The target is an mRNA interferase from Bdellovibrionales.

Target sequence: MAAILRGQVYFCDLEPTKGREQAGIRPVLIISQEFYNTPSGTVIAMALTSKEPKVSYPLTHEIKSLKLPKRSWVKISQIRILDSQRLSKCLGQLDVAEVNKIVLGLSKLIT

Starting nanobody binder, numbered sequentially along the chain: DVQLQASGGGSVQAGGSLRLSCVASQNISDSMIMGWYRQVPGSQRERVALIWGDIIDYAGSVEGRFTISRDNAKNSIYLQMNNLKPEDSAVYYCRATDDNDYWGQGTQVTVSS

Backbone model:
């Protein structure tokens, strides 16, 4: 499997899940760096949705720098560690500046 | 609530072809990620193919042999399975995901050598 890079978006099977966790097959945004991803066999990622959220940044962020079939938002609070075997097709990669804004949003939720 | 109905399974000799269909009970859209999974008894369901708008993702074991397609006007997705092998024998399930996760009932595919 090719290296998994920060800012890439992959199809991911998030099951099993519980309760209000994002379920099913979703695109996920990789926010962890390659030096973690490769040796760990895991990634730190955030789920996307194509259902327009009622809340704004820092809880969600509309994807701007990658063309997807539908308008999509990162659900910043839907952060998970995931085994890289859950990932399938790479859908593309966001600009670094956009990833930095998303990660800043996470910082606002947890600091 | 979306209900999914899969059909088109059957028995075929190795090298043969089958076409599976999955019809949704209400409008499907390009916002839904849809696809096909398969399961042999005693194993976990495995991904066969996913489709989201123009984006298509195949399992390595079926790439080049299977083709997934979507017809939004008929609320349907399809799986054209060519050059079938005995290891393709399984119950095939369709799946659709938006914020919820929906599964159809299975359709049996049996490939004899």
């Amino acid at each position: 499997m090719a290296a998994i890079l920060r800012g890439q978006v992959y199809f991911c099977d998030l099951e099993p899940t519980k309760g209000r966790e994002q379920a099913g097959i979703r695109p996920v945004l990789i926010i962890s760096q390659e030096f973690y991803n490769t040796p760990s066999g895991t990634v730190i990622a955030m789920a996307l949705t194509s259902k327009e959220p009622k809340v704004s940044y820092p809880l969600t962020h509309e994807i701007k720098s990658l063309k997807l079939p539908k308008r999509s938002w990162v659900k910043i609070s839907q952060i998970r560690i995931l085994d890289s075997q859950r990932l399938s097709k790479c859908l593309g990669q966001l600009d670094v500046a956009e990833v930095n804004k998303i990660v800043l949003g996470l910082s606002k939720l947890i600091t | 609530d979306v209900q999914l109905q899969a059909s088109g399974g059957g028995s075929v000799q190795a090298g043969g072809s089958l076409r599976l269909s999955c019809v949704a009970s209400q409008n499907i859209s390009d916002s839904m990620i849809m696809g096909w999974y398969r399961q042999v008894p005693g194993s976990q369901r495995e991904r066969v193919a996913l489709i989201w708008g123009d984006i298509i993702d195949y399992a390595g074991s079926v790439e080049g042999r299977f083709t997934i397609s979507r017809d939004n006007a008929k609320n349907s997705i399809y799986l054209q399975m060519n050059n079938l092998k005995p290891e393709d024998s399984a119950v095939y399930y369709c799946r659709a995901t938006d914020d919820n996760d929906y599964w159809g009932q299975g359709t049996q595919v049996t490939v004899s050598s």

Every structure and binding change described here was predicted by computation, and none was measured.

## Round 1: I33V and T97S

With I33V in CDR1 and T97S in CDR3, predicted engagement of the target intensified. Each mutation removed one carbon. The binder's Val33 still lay against target Phe11 and Ile25 but no longer reached Arg26 or Pro27. Its Ser97 kept threonine's contacts with target Gly24 and Ile25, while adding a hydrogen bond to the Ile25 backbone and another from its own backbone to Arg26.

Smaller side chains may have let the loops settle into better hydrogen-bonding geometry, though neither mutation can be credited alone. This variant became the parent, the design on which further mutations were made.

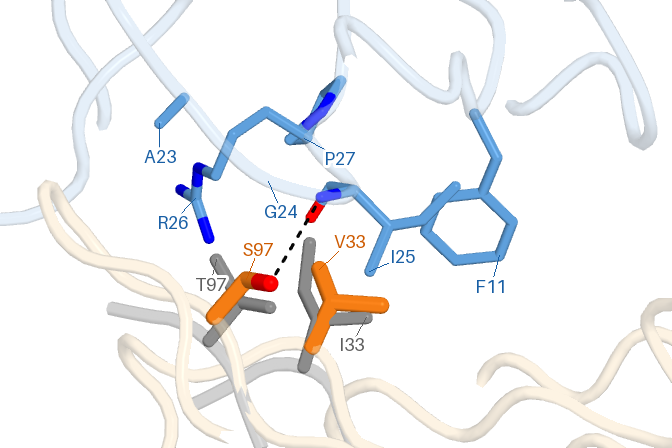
I33V and T97S near target Phe11, Ile25 and Arg26, with old side chains in gray, new ones in orange and target residues in blue. Each close-up shows one of several predicted models, with close polar atoms joined by dashes; only those that persist from model to model count as bonds in the text.

## Round 2: S97W and D98W

Given S97W and D98W in CDR3, the variant was expected to fall far short of the parent in binding. In the parent, Ser97 had hydrogen-bonded to target Ile25 and Arg26, and Asp98 had formed a salt bridge with target Lys51. Neither tryptophan could be placed reliably. Two bulky rings probably could not fit where short polar residues had lain close to the target, and the parent was kept.

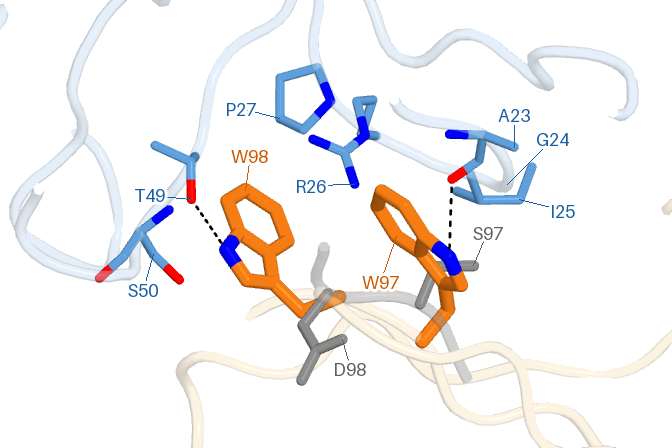
S97W and D98W near target Gly24, Ile25, Arg26 and Thr49.

## Round 3: W52F and N100G

The complex bearing W52F in CDR2 and N100G in CDR3 was predicted to be looser than the parent's. The binder's Trp52 had covered a hydrophobic patch of target Phe11, Pro27, Leu68, Pro69 and Leu91, and here phenylalanine missed both leucines. Binder position 100 had no lasting contact before or after, yet nearby backbone hydrogen bonds rearranged. Either reduced coverage or glycine's flexibility could have been responsible, and neither mutation was kept.

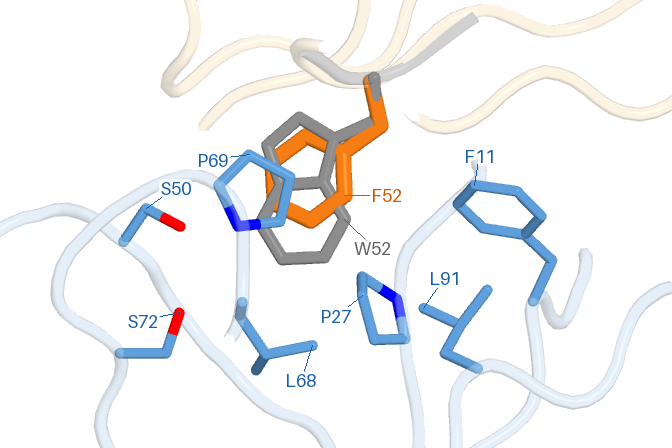
W52F among target Phe11, Pro27, Leu68, Pro69 and Leu91.

## Round 4: D57Y and R95G

Modelled with the target, the variant carrying D57Y in CDR2 and R95G in CDR3 seemed a much weaker binder. Its Tyr57 rested on target Phe11, Ser88 and Lys89 but lacked aspartate's hydrogen bonds to Ser88 and the Lys89 backbone. Its Gly95 gave up arginine's salt bridge to target Asp13. The binder's framework Arg47 paired with Asp13 instead, apparently without making up for the two lost polar anchors. The parent stayed.

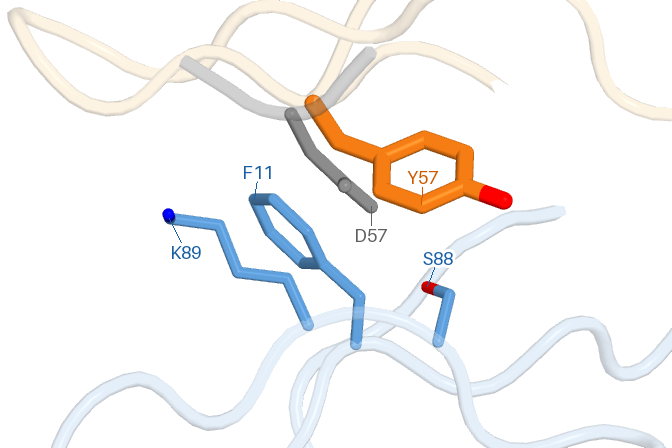
D57Y beside target Phe11, Ser88 and Lys89.

## Round 5: W52P and I56L

With W52P and I56L in CDR2, computed engagement waned sharply, and the pair was dropped. Neither new residue had a dependable modelled position. The binder's Ile56 had only grazed target Lys89, whereas its Trp52 had spanned the hydrophobic patch. Proline offers much less surface and constrains the backbone, making it the likelier cause, although it was not tested alone.

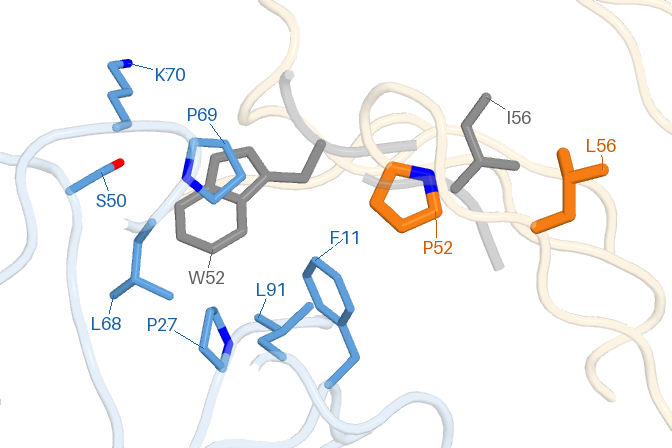
W52P and I56L with target Phe11, Pro27, Pro69 and Leu91.

## Round 6: I55T and S97T

Given I55T in CDR2 and S97T in CDR3, binding was expected to fall short of the parent's. The binder's Ile55 had touched target Phe11, Pro69, Lys89 and Leu91; the smaller, more polar threonine lost Pro69 and Leu91. Restoring the binder's Thr97 preserved the hydrogen bond to target Ile25 but not the one to Arg26. Both losses plausibly contributed, and the parent was retained.

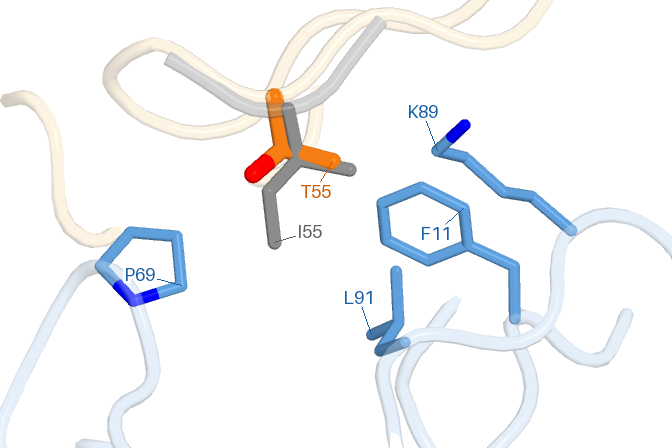
I55T beside target Phe11, Pro69, Lys89 and Leu91.

## Round 7: I56T and S97R

The complex with I56T in CDR2 and S97R in CDR3 was predicted to be far looser, leaving the parent in place. The model gave no trustworthy placement for either residue. Since the binder's Ile56 had been peripheral, suspicion fell on Arg97: like tryptophan earlier, it may have been too large for the space serine occupied against target Gly24 and Ile25.

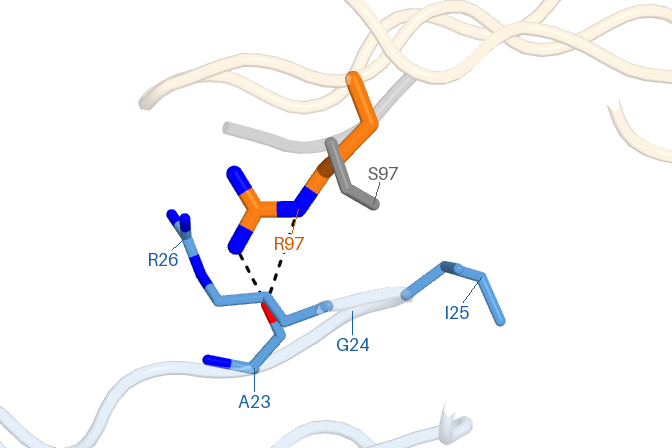
S97R near target Ala23, Gly24, Ile25 and Arg26.

## Round 8: W52Y and G53R

The variant with W52Y and G53R in CDR2 appeared, as modelled, to bind much more weakly. Its Tyr52 kept only target Phe11 and Pro69 from the patch that tryptophan had covered. Its Arg53 leaned on target Pro69 and hydrogen-bonded to that residue's backbone, where glycine had hardly made contact.

A new hydrogen bond therefore did not guarantee a gain. The tyrosine hydroxyl may have suited the nonpolar patch poorly, or the loop may have needed glycine's backbone freedom. Both mutations were discarded.

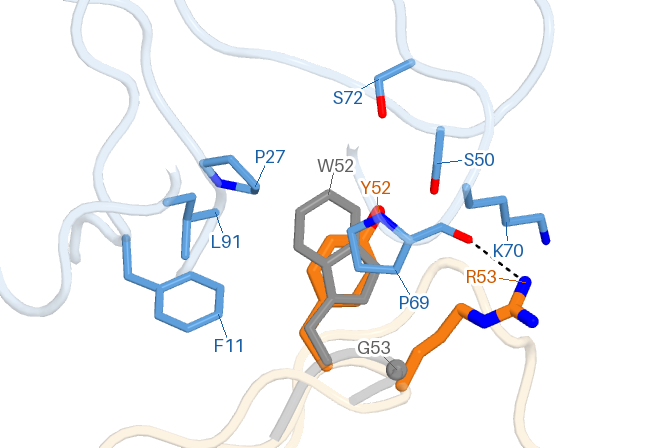
W52Y and G53R near target Phe11, Pro27, Pro69 and Lys70.

## Round 9: W52N and D57Y

With W52N and D57Y in CDR2, predicted engagement fell steeply, and the parent stood. The new residues could not be located with confidence, so only the old contacts offered clues. Asparagine at binder position 52 put a small polar group in place of a broad aromatic surface, while tyrosine at 57 removed the carboxylate from a residue that had bonded to target Ser88 and Lys89.

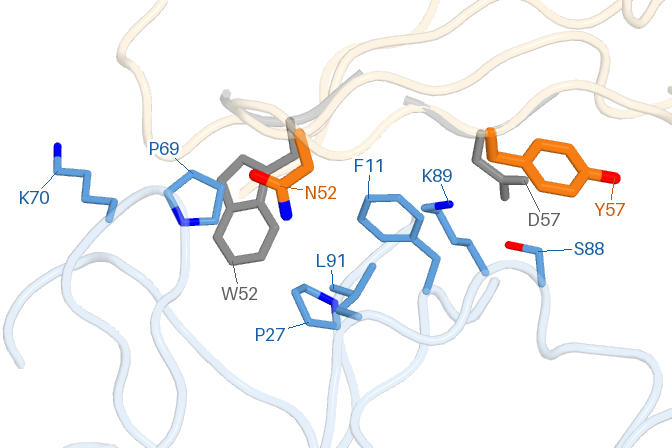
W52N and D57Y laid onto the parent's pose, near target Phe11, Pro69, Ser88 and Lys89.

## Round 10: G53Y and S97T

Given G53Y in CDR2 and S97T in CDR3, the variant was expected to bind far less well than the parent. Its Tyr53 reached target Pro69 and Lys70, but its Thr97 made neither of serine's hydrogen bonds. In CDR1, Asp30 also lost target Lys70 and Val33 lost target Phe11. A large residue replacing the binder's Gly53 may have disturbed the fit of neighbouring loops. The pair was not carried forward.

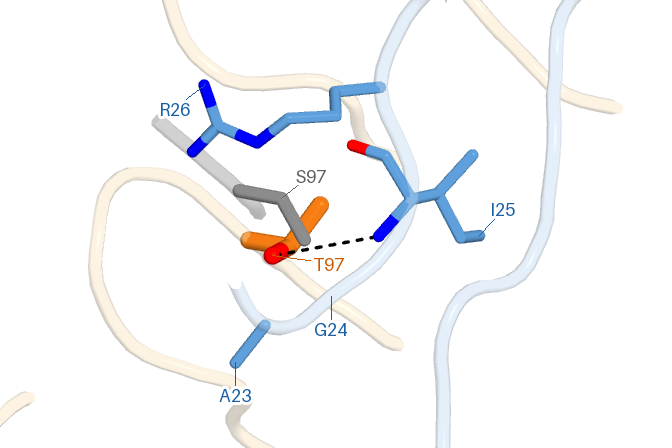
S97T beside target Gly24, Ile25 and Arg26.

## Round 11: S31F and W52F

The complex bearing S31F in CDR1 and W52F in CDR2 was predicted to be tighter than the parent's. The binder's Ser31 had contacted target Arg26 and Ser50; Phe31 instead hydrogen-bonded through its backbone to target Lys70. Nearby, binder Ser29 gained a similar bond to Lys70, and binder Met32 gained contact with target Pro27 and Leu48. The new Phe52 covered all of tryptophan's patch plus Lys70, although binder Ser97 lost its contacts with target Gly24 and Arg26.

In round 3, the same W52F mutation had missed both target leucines. The contrast suggests that Phe31 helped reposition CDR1 and let the smaller ring seat fully, so a mutation's value can depend on its companions. This variant became the parent.

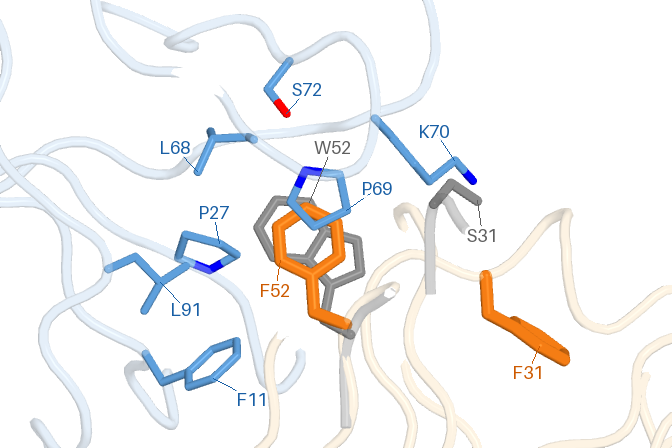
S31F and W52F with target Phe11, Pro27, Leu68, Lys70 and Leu91.

## Round 12: V33A and D99E

Modelled in the complex, the variant with V33A in CDR1 and D99E in CDR3 seemed a weaker binder than the new parent. Its Glu99 kept aspartate's contacts with target Gln22, Thr49 and Lys51 and added a salt bridge to Lys75. However, the binder's Ala33 and Ile55 both lost touch with target Phe11. That lost hydrophobic contact may have outweighed the extra charge pair, and the variant was set aside.

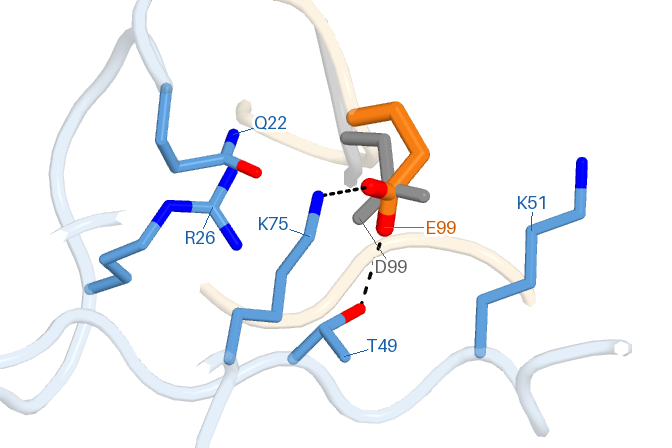
D99E among target Gln22, Thr49, Lys51 and Lys75.

## Round 13: D57E and N100F

With D57E in CDR2 and N100F in CDR3, predicted engagement persisted essentially unchanged. The binder's Glu57 reproduced aspartate's hydrogen bonds to target Ser88 and the Lys89 backbone, suggesting that the carboxylate mattered more than side-chain length. Its Phe100 found no stable partner, but asparagine had only brushed target Arg26. With no gain, the parent remained.

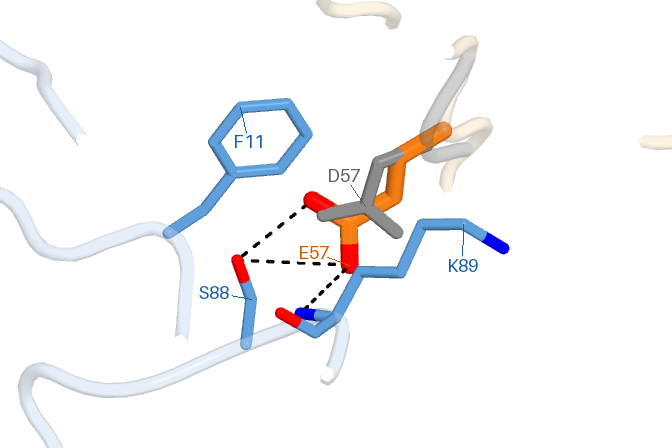
D57E beside target Phe11, Ser88 and Lys89.

## Round 14: S29D and D101Y

Given S29D in CDR1 and D101Y in CDR3, the variant was expected to trail the parent in binding. Its Asp29 kept the backbone bond to target Lys70. Its Tyr101 removed a negative charge near target Glu15 and lay against Glu15, Ala23 and Gly24, while binder Arg95 gained a salt bridge to Glu15. These contacts looked favorable and did not explain the decline. Neither mutation was adopted.

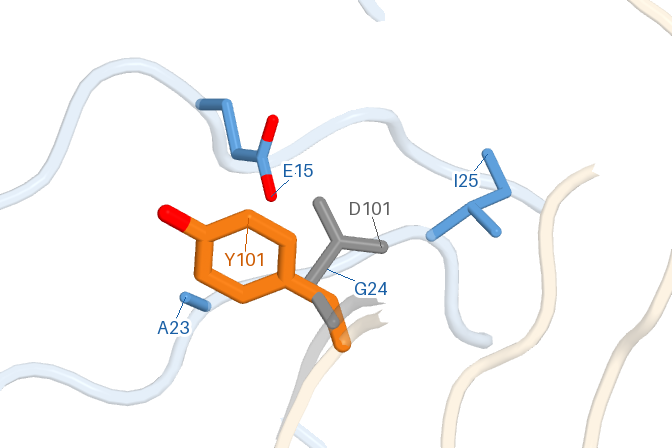
D101Y near target Glu15, Ala23 and Gly24.

## Round 15: F52W and D101T

The complex with F52W in CDR2 and D101T in CDR3 was computed to be looser, so the parent was kept. The binder's restored Trp52 covered the hydrophobic patch but missed target Lys70, and its Phe31 lost the backbone bond to that lysine. Its Thr101 still touched target Gly24 without aspartate's charge. The larger ring may have fitted poorly with the rearranged CDR1, though D101T could also have contributed.

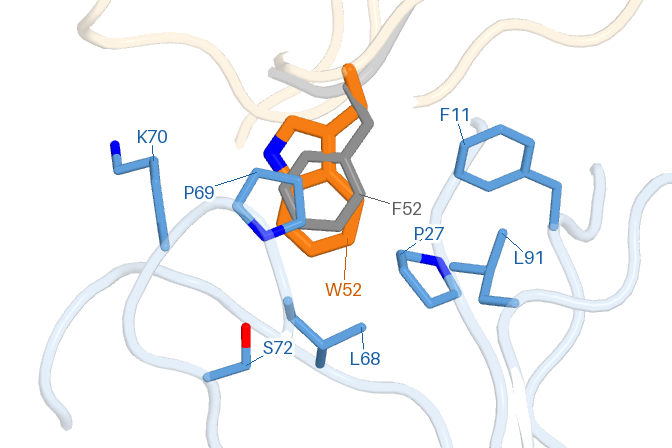
F52W among target Phe11, Leu68, Pro69, Lys70 and Leu91.

## Round 16: M32L and L50F

The variant carrying M32L in CDR1 and L50F in CDR2 was modelled as a much weaker binder. The binder's flexible Met32 had stretched across target Pro27, Leu48, Thr49 and Ser50; branched leucine lost Leu48 and Thr49 while picking up Arg26. Binder Phe50 met the same target residues as leucine had, Phe11 and Ile25, adding bulk without new partners. Shape thus seemed to matter beyond hydrophobicity, and both mutations were dropped.

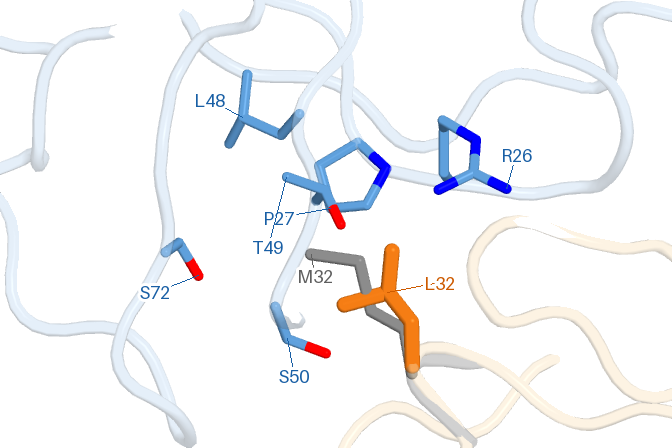
M32L near target Arg26, Pro27, Leu48, Thr49 and Ser50.

## Round 17: F52Y and D101S

With F52Y in CDR2 and D101S in CDR3, predicted engagement waned. The binder's Tyr52 lost target Leu68, again consistent with a hydroxyl being unwelcome on that patch. Its Ser101 replaced the like-charge pairing with a hydrogen bond to target Glu15, which also gained a salt bridge from binder Arg95. Relieving the apparent repulsion once more brought no net benefit, and the parent stayed.

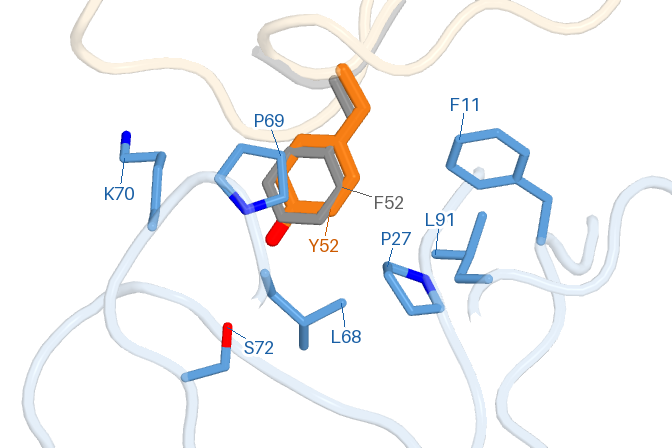
F52Y among target Phe11, Pro27, Leu68 and Pro69.

## Round 18: F52L and D57Y

Given F52L and D57Y in CDR2, binding was expected to fall far below the parent's. The binder's Leu52 did not reach target Leu68 or Leu91, and its Tyr57 again lay against target Ser88 and Lys89 without hydrogen-bonding to them. The loop probably suffered from losing nonpolar coverage and polar anchoring together. The variant was discarded.

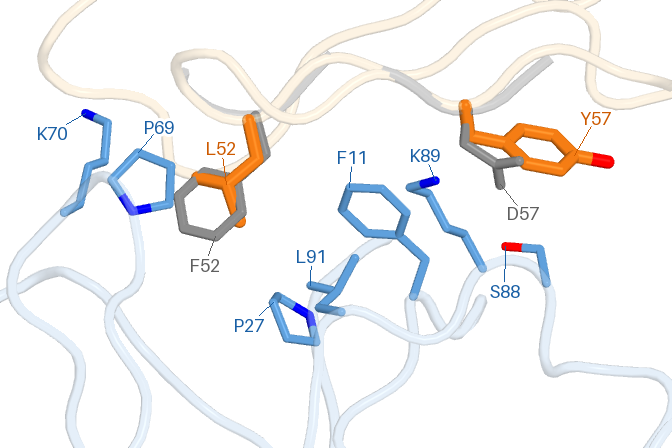
F52L and D57Y with target Phe11, Ser88, Lys89 and Leu91.

## Round 19: R95K and N100D

The complex bearing R95K and N100D in CDR3 was predicted to be far looser than the parent's. The binder's Lys95 still touched target Ile25 but, despite keeping the positive charge, made no salt bridge to Asp13. Its Asp100 had no lasting contact, and its Asp57 lost the bond to the target's Lys89 backbone. Arginine's longer reach and forked tip may have been needed, though another negative charge in an acidic loop could also have hurt. The parent was retained.

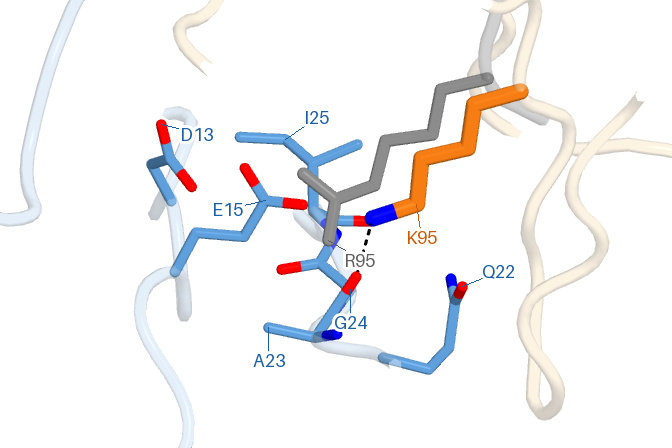
R95K near target Asp13, Glu15 and Ile25.

## The final design and what the target favors

The best design came from round 11. It carried S31F, I33V, W52F and T97S, had a confidently modelled interface, and was predicted to bind far better than the starting nanobody.

Final sequence: DVQLQASGGGSVQAGGSLRLSCVASQNISDFMVMGWYRQVPGSQRERVALIFGDIIDYAGSVEGRFTISRDNAKNSIYLQMNNLKPEDSAVYYCRASDDNDYWGQGTQVTVSS

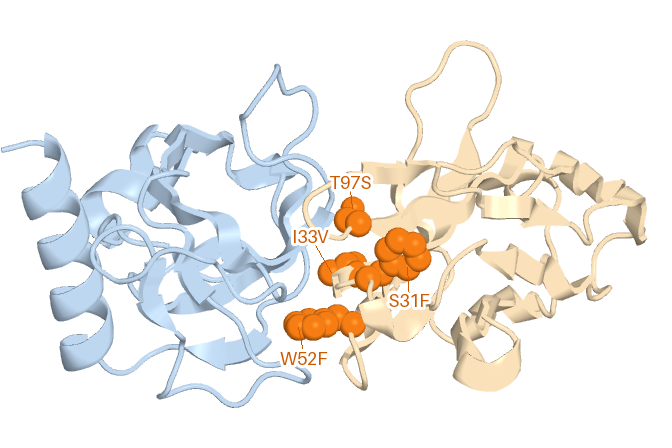
The whole final complex, with the target in pale blue, the binder in pale orange and side chains that differ from the start as orange spheres.

Because mutations came in pairs, preferences at single positions remain inferences. The predictions favored closely fitted hydrophobic coverage around target Phe11, supplied by binder Val33, Leu50, Phe52 and Ile55. Binder position 52 did best with a nonpolar aromatic ring reaching target Leu68 and Leu91, which phenylalanine achieved when accompanied by Phe31. In that setting, the CDR1 backbone bonded to target Lys70, and binder Met32 extended to target Leu48.

Around this core, the predictions favored a carboxylate at binder position 57 for target Ser88 and Lys89, arginine at 95 for target Asp13, and a small serine at 97 against the target's Ile25 backbone. Binder Asp98 and Asp99 added hydrogen bonds, and no variant replacing Asp101 improved on its parent, despite the nearby target Glu15.

On the binder, the predictions argued against bulky residues at 53 and 97, proline, asparagine, leucine or tyrosine at 52, tyrosine at 57, and M32L paired with L50F. They also disfavored trimming Val33 or Ile55, or giving up Arg95, even for lysine.